Shaping a minibinder for a translation elongation factor-like protein

An arginine sits on a loop of this target, offering a positive charge, hydrogen bond donors and a long flank to lie against. It belongs to a translation elongation factor-like protein from Candidatus Harrisonbacteria, and facing it is a helical minibinder of 85 residues. All structures and effects described here are a structural model's predictions, plausible but untested.

The target sequence is: MPSIKKPASIGRVTHFFSKIKVAIIKFKKPIKTGVKIHILGATTDFKMPVGSMEYDHEKISIAKKGKEVGMRVKYRVREGDEIFEVK

The starting binder is: SNMSREELIEYLEEDAANHTQDIKEHKALLKKALRLIRQIKASGDKSEPAKEKAQALVNIFNKAKSLIARNERKLAEALEQLAML

The two are predicted to dock like this:
């Protein structure tokens, strides 16, 4: 049995606004601007730092656990894509 | 959120377009996985690396199939909502 540790997902994409390249992400733990993330799905695979985030139309610097936040992304993401922290 | 009718239409149209594009992408992935599985079977290669590769491709196939089904349900839901506006 291969015993390869999978990194724990820190969030999931719940929606994507393709015209403005904004992902709606539900993080599983508090995440600050500047944290490097890996967005990964069946057809999605890229890394980026967490940039400007919005909640309820207001800029935030930290995403709270369980809240859906808006974040501009570099490339198209798909509903269900997982988010991982990059070390 | 309090969307106007026009804003809701635009949201649903974009949502439907996203699901449509995702279905196309996942169908392409599914077809590629199936082609590669068939190539391994046709080769007659029974080695452990070939078996591991085939299993990884089956997992990809099953994931793509699940994502297609989910996106098809969400697309139908968006289109039904649009039809009521």
């Amino acid at each position: 049995m291969p015993s390869i540790k999978k990194p724990a997902s820190i969030g999931r994409v719940t929606h994507f606004f393709s015209k403005i390249k904004v992902a709606i992400i539900k993080f599983k733990k508090p995440i600050k601007t500047g944290v490097k993330i890996h967005i990964l799905g069946a057809t999605t695979d890229f890394k980026m730092p967490v940039g400007s985030m919005e909640y309820d139309h207001e800029k935030i610097s930290i995403a709270k656990k369980g809240k859906e936040v808006g974040m501009r992304v570099k490339y198209r993401v798909r509903e269900g894509d997982e988010i991982f922290e990059v070390k | 959120s309090n969307m106007s009718r026009e804003e809701l239409i635009e949201y649903l149209e974009e949502d439907a377009a996203n699901h449509t594009q995702d279905i196309k992408e996942h169908k392409a992935l599914l077809k590629k996985a199936l082609r590669l599985i068939r190539q391994i079977k046709a080769s007659g290669d029974k080695s452990e690396p070939a078996k591991e590769k085939a299993q990884a491709l089956v997992n990809i196939f099953n994931k793509a199939k699940s994502l297609i089904a989910r996106n098809e349900r969400k697309l139908a839901e968006a289109l039904e909502q649009l039809a009521m506006l």

That arginine is Arg76, and the binder's first helix meets it with Asn18, Gln21 and Asp22. Toward one end, the helix passes the target's His15 through Lys19, and toward the other it reaches Arg78, Glu79, Ala42 and Thr43. Each round makes substitutions in the parent, the best binder design so far.

Round 1 changes aspartate 22 to glutamine, and this variant is predicted to be a far weaker binder. In the parent, Asp22 forms a salt bridge with the target's Arg76 and rests against Arg78. The variant has no reliable placement on the target, probably because a neutral amide cannot replace a negative charge beside these arginines.

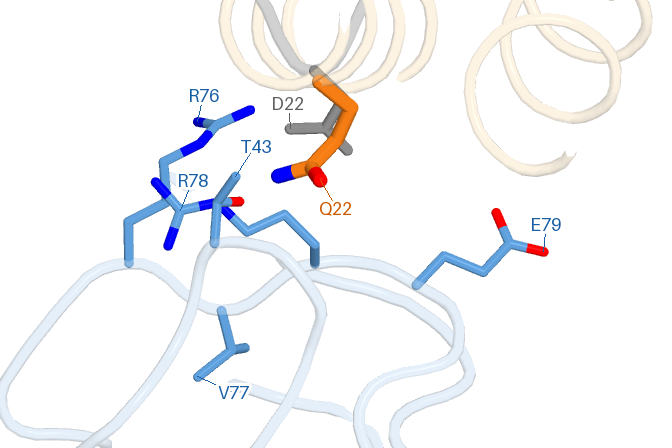
Aspartate 22 to glutamine, overlaid on the parent's pose, with the old side chain gray, the new one orange and target residues including Arg76 and Arg78 blue. Dashes in these pictures mark polar contacts in a single prediction; only those that persist from model to model count as bonds in the text.

Introduced in round 2, asparagine 18 to tyrosine produces a large predicted loss in binding. The binder's Asn18 hydrogen bonds to the target's Phe16 backbone and to Arg76. With tyrosine the model cannot settle on a complex, and the ring may be too bulky for a spot so near the target's main chain.

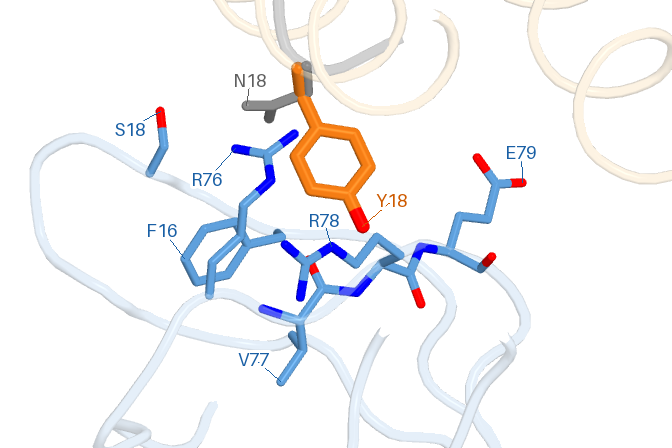
Asparagine 18 to tyrosine, overlaid on the parent's pose near target Phe16, Ser18 and Arg76.

Round 3 combines tyrosine 11 to threonine with leucine 67 to tryptophan, and scoring suggests much poorer predicted binding. The parent's Tyr11 lies against target His15 and Phe17, while its Leu67, on the second helix, grazes target Ala42. The new contacts are uncertain. Lost aromatic packing, added bulk or both could be responsible.

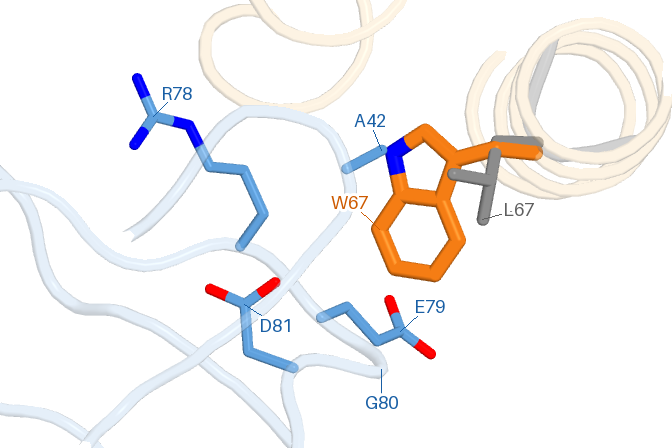
Leucine 67 to tryptophan, overlaid on the parent's pose near target Ala42, Arg78 and Glu79.

According to the model, glutamine 21 to aspartate in round 4 leaves binding about the same. The binder's Gln21 leans on target Arg76, whereas the shorter aspartate hardly reaches it and forms no salt bridge. That packing seems to matter little, and the parent keeps its glutamine.

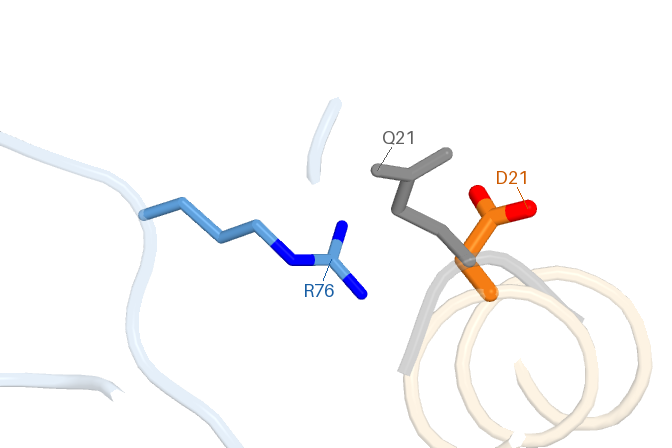
Glutamine 21 to aspartate beside target Arg76.

Round 5 takes leucine 67 to alanine, giving a variant expected to be a weaker binder. The parent's Leu67 only brushes target Ala42, yet without it the docking becomes uncertain. So faint a contact hardly explains the loss. Perhaps leucine helps hold the binder's helices in position.

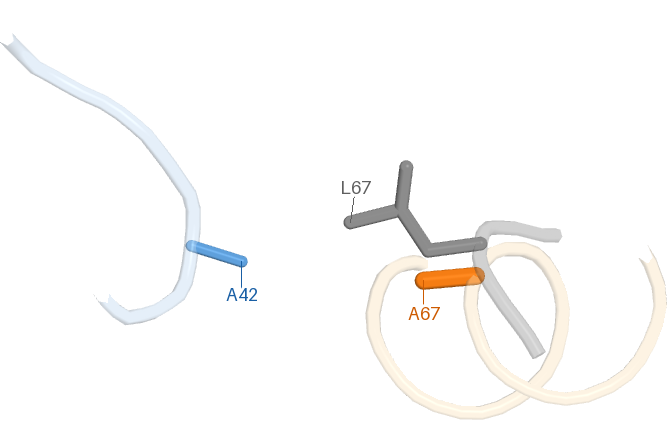
Leucine 67 to alanine near target Ala42.

Placed in the parent in round 6, glutamate 14 to leucine brings a computed loss in binding. The binder's Glu14 lies against target Phe17 and hydrogen bonds to the Ser18 side chain and the backbone of Ser18 and Lys19. Leucine yields no dependable complex, presumably because its hydrocarbon side chain cannot accept hydrogen bonds from that loop.

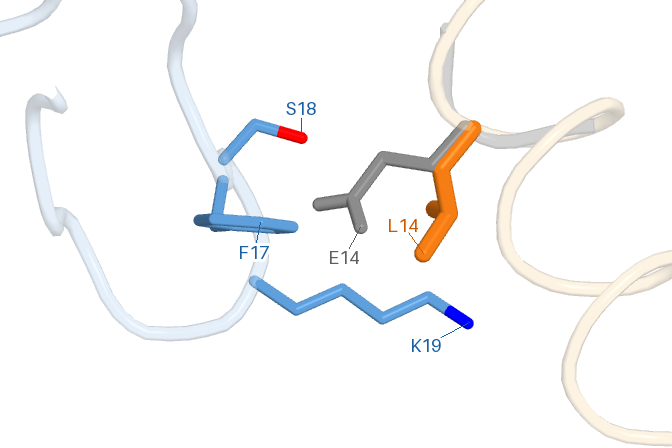
Glutamate 14 to leucine, overlaid on the parent's pose by target Phe17, Ser18 and Lys19.

Scoring round 7, aspartate 22 to isoleucine with glutamate 25 to tyrosine, points to far poorer predicted binding. The parent's Asp22 pairs with target Arg76, and its Glu25 pairs with target Arg78 and hydrogen bonds to Thr43. No clear binding mode remains. Removing both acids probably leaves the arginines without partners, though the effects cannot be separated.

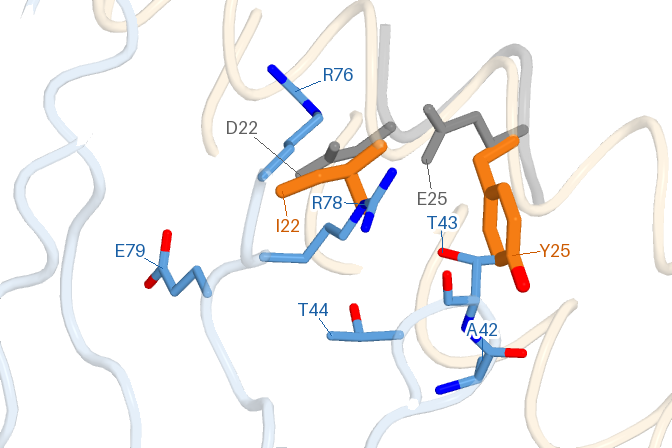
Aspartate 22 to isoleucine and glutamate 25 to tyrosine, overlaid on the parent's pose by target Thr43, Arg76 and Arg78.

In round 8, tyrosine 11 to glycine with glutamate 14 to isoleucine sharply decreases modelled binding. The variant, which cannot be placed reliably, lacks both the ring that covered target His15 and Phe17 and the acid that held Ser18 and Lys19. Glycine may also loosen the helix.

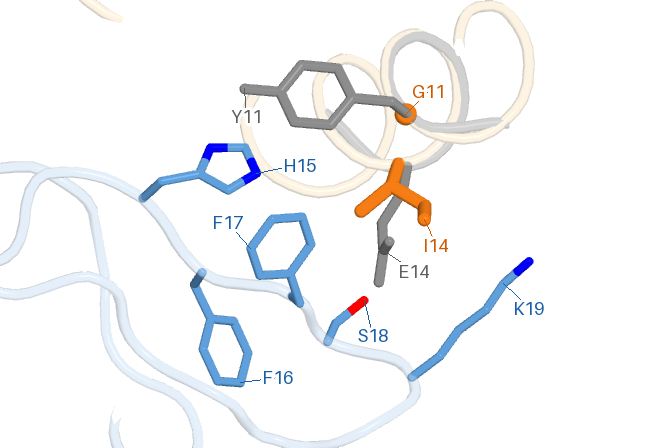
Tyrosine 11 to glycine and glutamate 14 to isoleucine, overlaid on the parent's pose along target His15 through Lys19.

The round 9 variant, lysine 74 to methionine, is predicted to be a weaker binder. From the binder's second helix, Lys74 forms a salt bridge with target Glu79. Methionine is nearly as long but uncharged, and its contacts are unresolved, which suggests that Glu79 prefers a positive partner.

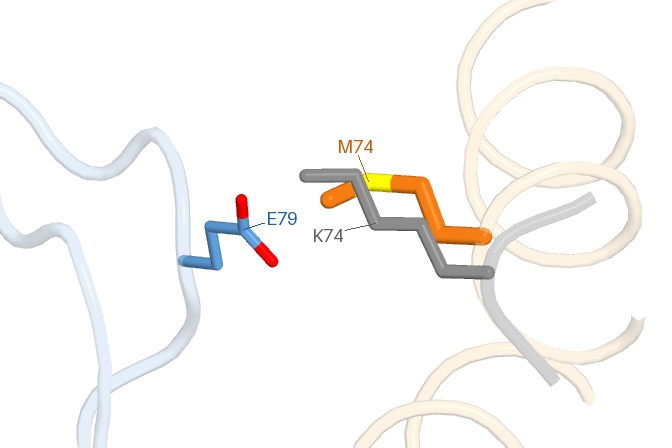
Lysine 74 to methionine near target Glu79.

Introduced in round 10, glutamate 14 to glutamine produces a predicted loss in binding. Glutamine keeps the shape of the parent's Glu14, but the model no longer places the binder with assurance. Taken with the leucine result, this implies that the target's Ser18 and Lys19 loop favors a charged carboxylate, a good acceptor for backbone NH groups.

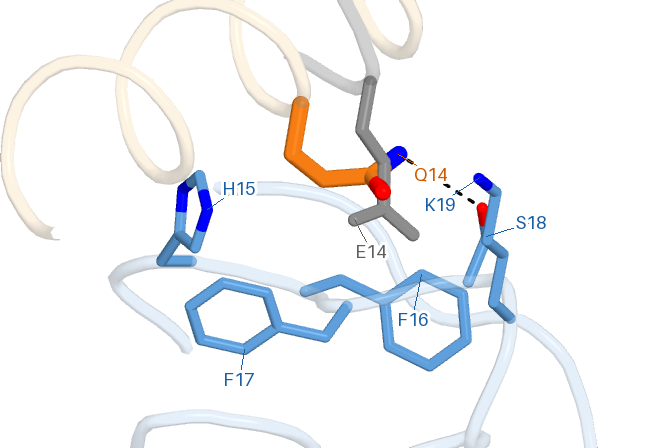
Glutamate 14 to glutamine beside target Phe17, Ser18 and Lys19.

Scoring histidine 26 to tyrosine in round 11 suggests much better predicted binding. On the binder's first helix, His26 only skims target Ala42 and Thr43, while tyrosine packs against both. The larger ring plausibly fills space over these small loop residues. The binder's Asn18 gives up its side-chain hydrogen bond to target Arg76, apparently an affordable cost. This design becomes the parent.

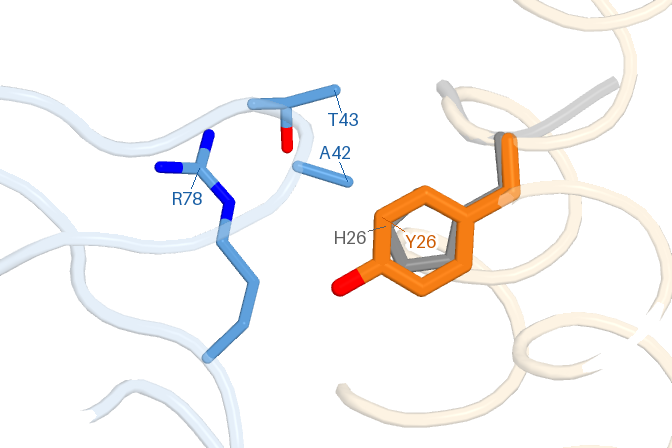
Histidine 26 to tyrosine with target Ala42, Thr43 and Arg78.

According to the model, leucine 67 to isoleucine in round 12 greatly decreases binding. The leucine's light touch on target Ala42 gives way to an uncertain complex, and again the contacts offer little explanation. Since alanine also fares poorly, leucine's particular shape may matter for packing within the binder.

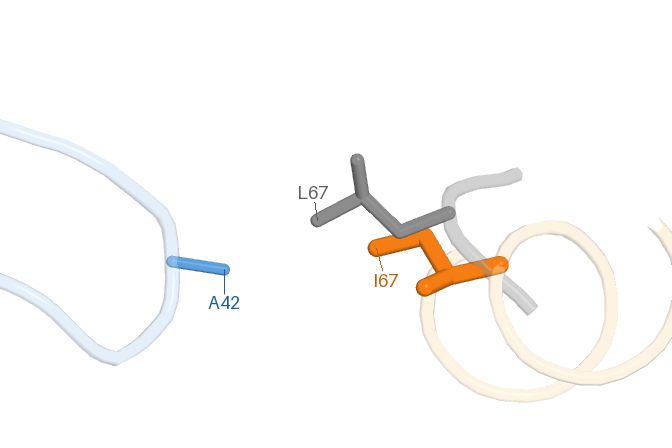
Leucine 67 to isoleucine near target Ala42.

Round 13 pairs glutamate 25 to aspartate with leucine 29 to methionine, and the variant is expected to be a far weaker binder. The parent's Glu25 reaches target Thr43 and Arg78, and its Leu29 sits against target Ala42. The variant finds no convincing fit. A shorter acid, a more flexible hydrophobic side chain or both could be the cause.

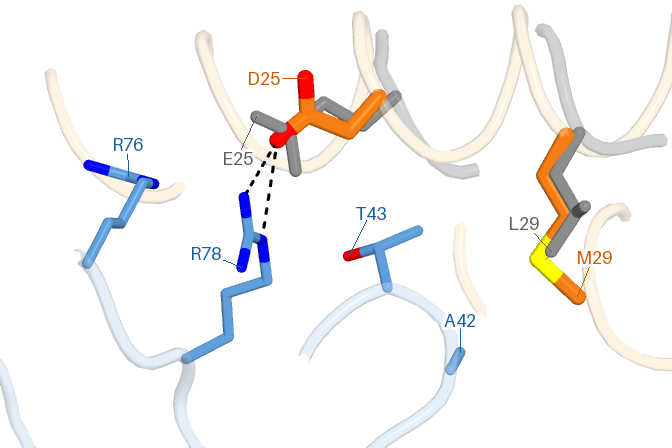
Glutamate 25 to aspartate and leucine 29 to methionine by target Ala42, Thr43 and Arg78.

Made together in round 14, glutamate 25 to isoleucine and alanine 56 to serine produce a large computed loss in binding, with no trustworthy pose. Isoleucine cannot reproduce the glutamate's polar bonds to target Thr43 and Arg78. That makes it the likelier cause, since the binder's Ala56, on the second helix, has no lasting target contact, but serine could affect the fold.

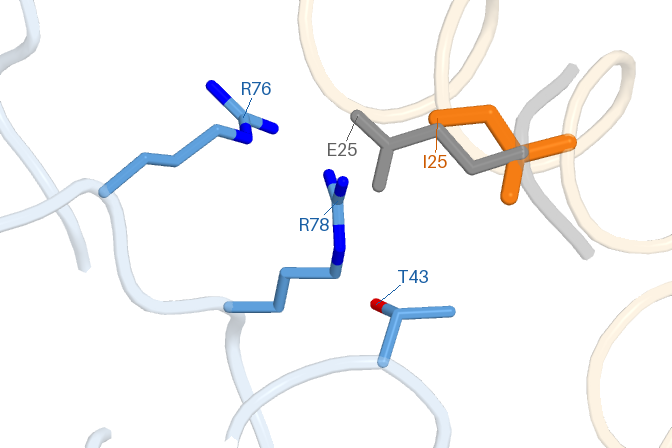
Glutamate 25 to isoleucine near target Thr43, Arg76 and Arg78.

For round 15, scoring histidine 19 to arginine suggests better predicted binding. The parent's His19 touches and hydrogen bonds to target Glu79, and arginine turns this into a salt bridge, likely a better match for the acid. Elsewhere the binder's Lys74 loses its bridge to Glu79, while its Asp22 gains one to target Arg78. Arg19 joins Tyr26 in the parent.

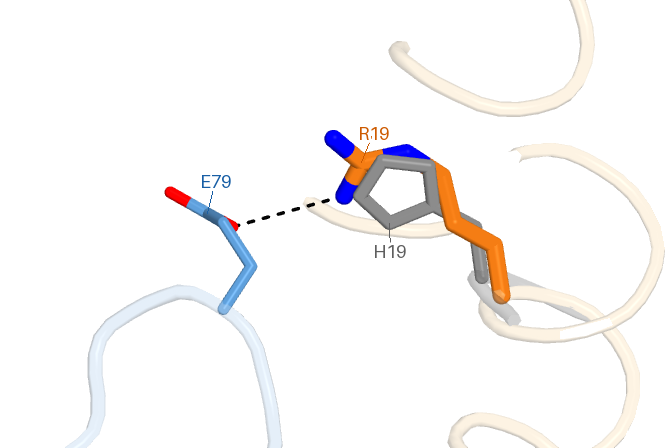
Histidine 19 to arginine beside target Glu79.

In round 16, glutamate 25 to aspartate on its own decreases modelled binding. The shorter acid keeps the salt bridge to target Arg78 but loses the hydrogen bond to Thr43. Charge alone seems insufficient here, and glutamate's extra reach probably gives a better fit.

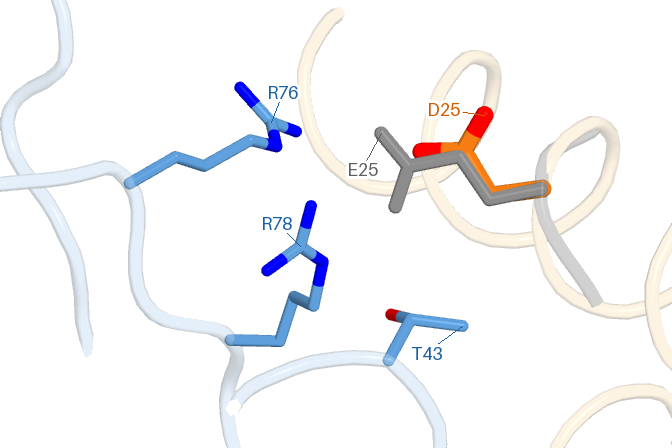
Glutamate 25 to aspartate with target Thr43, Arg76 and Arg78.

With asparagine 18 to glutamine and arginine 70 to lysine, the round 17 variant is predicted to be a much weaker binder. The parent's Asn18 hydrogen bonds to the target's Phe16 backbone and, through its own backbone, to Arg76. Its Arg70, on the second helix, pairs with target Glu79. Both substitutions preserve chemistry, yet the pose becomes doubtful, so geometry may be critical at either position.

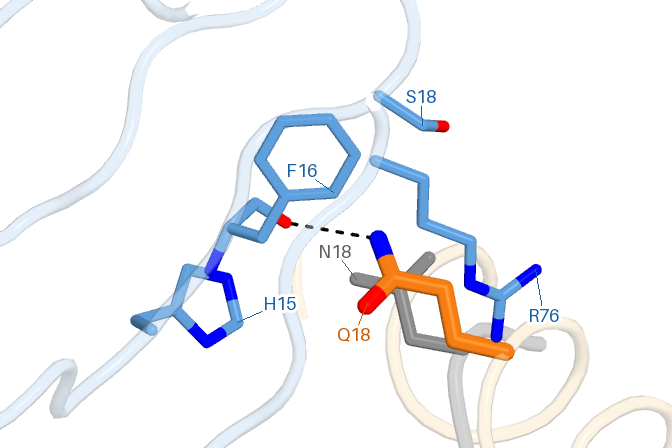
Asparagine 18 to glutamine near target Phe16, Ser18 and Arg76.

Introduced in round 18, aspartate 15 to glutamate and asparagine 71 to aspartate produce a predicted gain in binding. Their own contacts do not explain it: before and after, binder position 15 just grazes target His15, and position 71, on the second helix, has no consistent target partner.

The shifts come elsewhere. The binder's Glu10 regains a salt bridge to target Lys19 seen in the starting design, and its Glu14 now packs against that lysine. Its Arg70 trades the salt bridge with target Glu79 for a hydrogen bond to that residue's backbone, and its Asp22 stops packing against target Arg78. Neither substitution can be credited alone, and both carry forward.

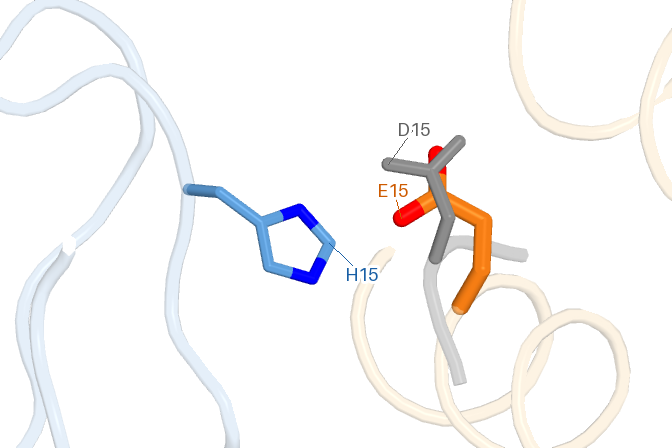
Aspartate 15 to glutamate beside target His15.

According to the model, glutamine 21 to aspartate with aspartate 22 to tryptophan in round 19 greatly decreases binding. The parent's Gln21 rests on target Arg76, and its Asp22 bridges Arg76 and Arg78. The variant's placement is unclear. Because aspartate at 21 is tolerated in an earlier parent, suspicion falls on the bulky, uncharged tryptophan.

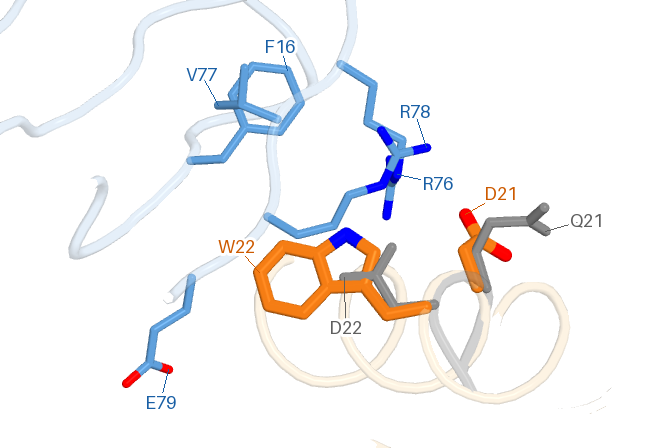
Glutamine 21 to aspartate and aspartate 22 to tryptophan, overlaid on the parent's pose by target Arg76 and Arg78.

The best design overall comes from round 18 and is predicted to bind far better than the start, with a confidently modelled interface. It carries aspartate 15 to glutamate, histidine 19 to arginine, histidine 26 to tyrosine and asparagine 71 to aspartate.

Its sequence is: SNMSREELIEYLEEEAANRTQDIKEYKALLKKALRLIRQIKASGDKSEPAKEKAQALVNIFNKAKSLIARDERKLAEALEQLAML

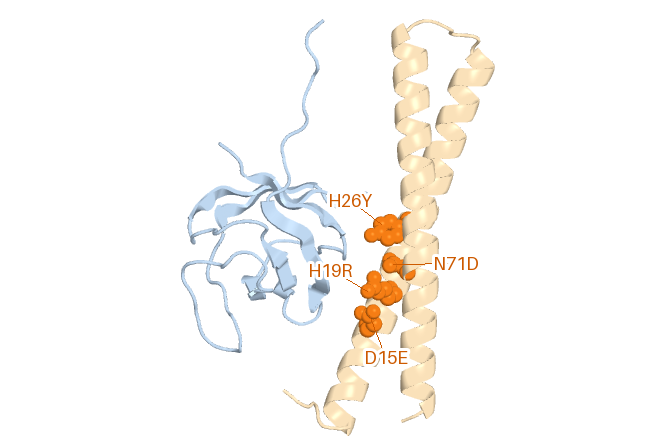
The final complex, with the target pale blue, the binder pale orange and the side chains that differ from the start as orange spheres.

Against this target, the predictions favor a helix that answers each polar patch with a side chain of suitable charge and length. Binder position 14 wants glutamate for the target's Ser18 and Lys19 loop, position 22 wants aspartate for Arg76 and Arg78, and position 25 wants glutamate for Arg78, although its hydrogen bond to Thr43 is absent from the final model. The target's Glu79 favors positive neighbors: in the final complex, the binder's Arg19 and once again Lys74 form salt bridges with it, while Arg70 holds its backbone.

The favored packing comes from the binder's Tyr26 over target Ala42 and Thr43, the clearest single gain, with its Leu29 alongside. The best design also keeps Tyr11 against target His15 and Phe17, though Tyr11 and Leu29 are never changed alone. A compact asparagine suits binder position 18, beside the target's Phe16 backbone, and leucine suits position 67 despite its slight contact, while position 21 shows some latitude. The predictions argue against neutralizing the key acids, putting large rings at 18 or 22, and assuming that a chemically similar side chain will fit just as well.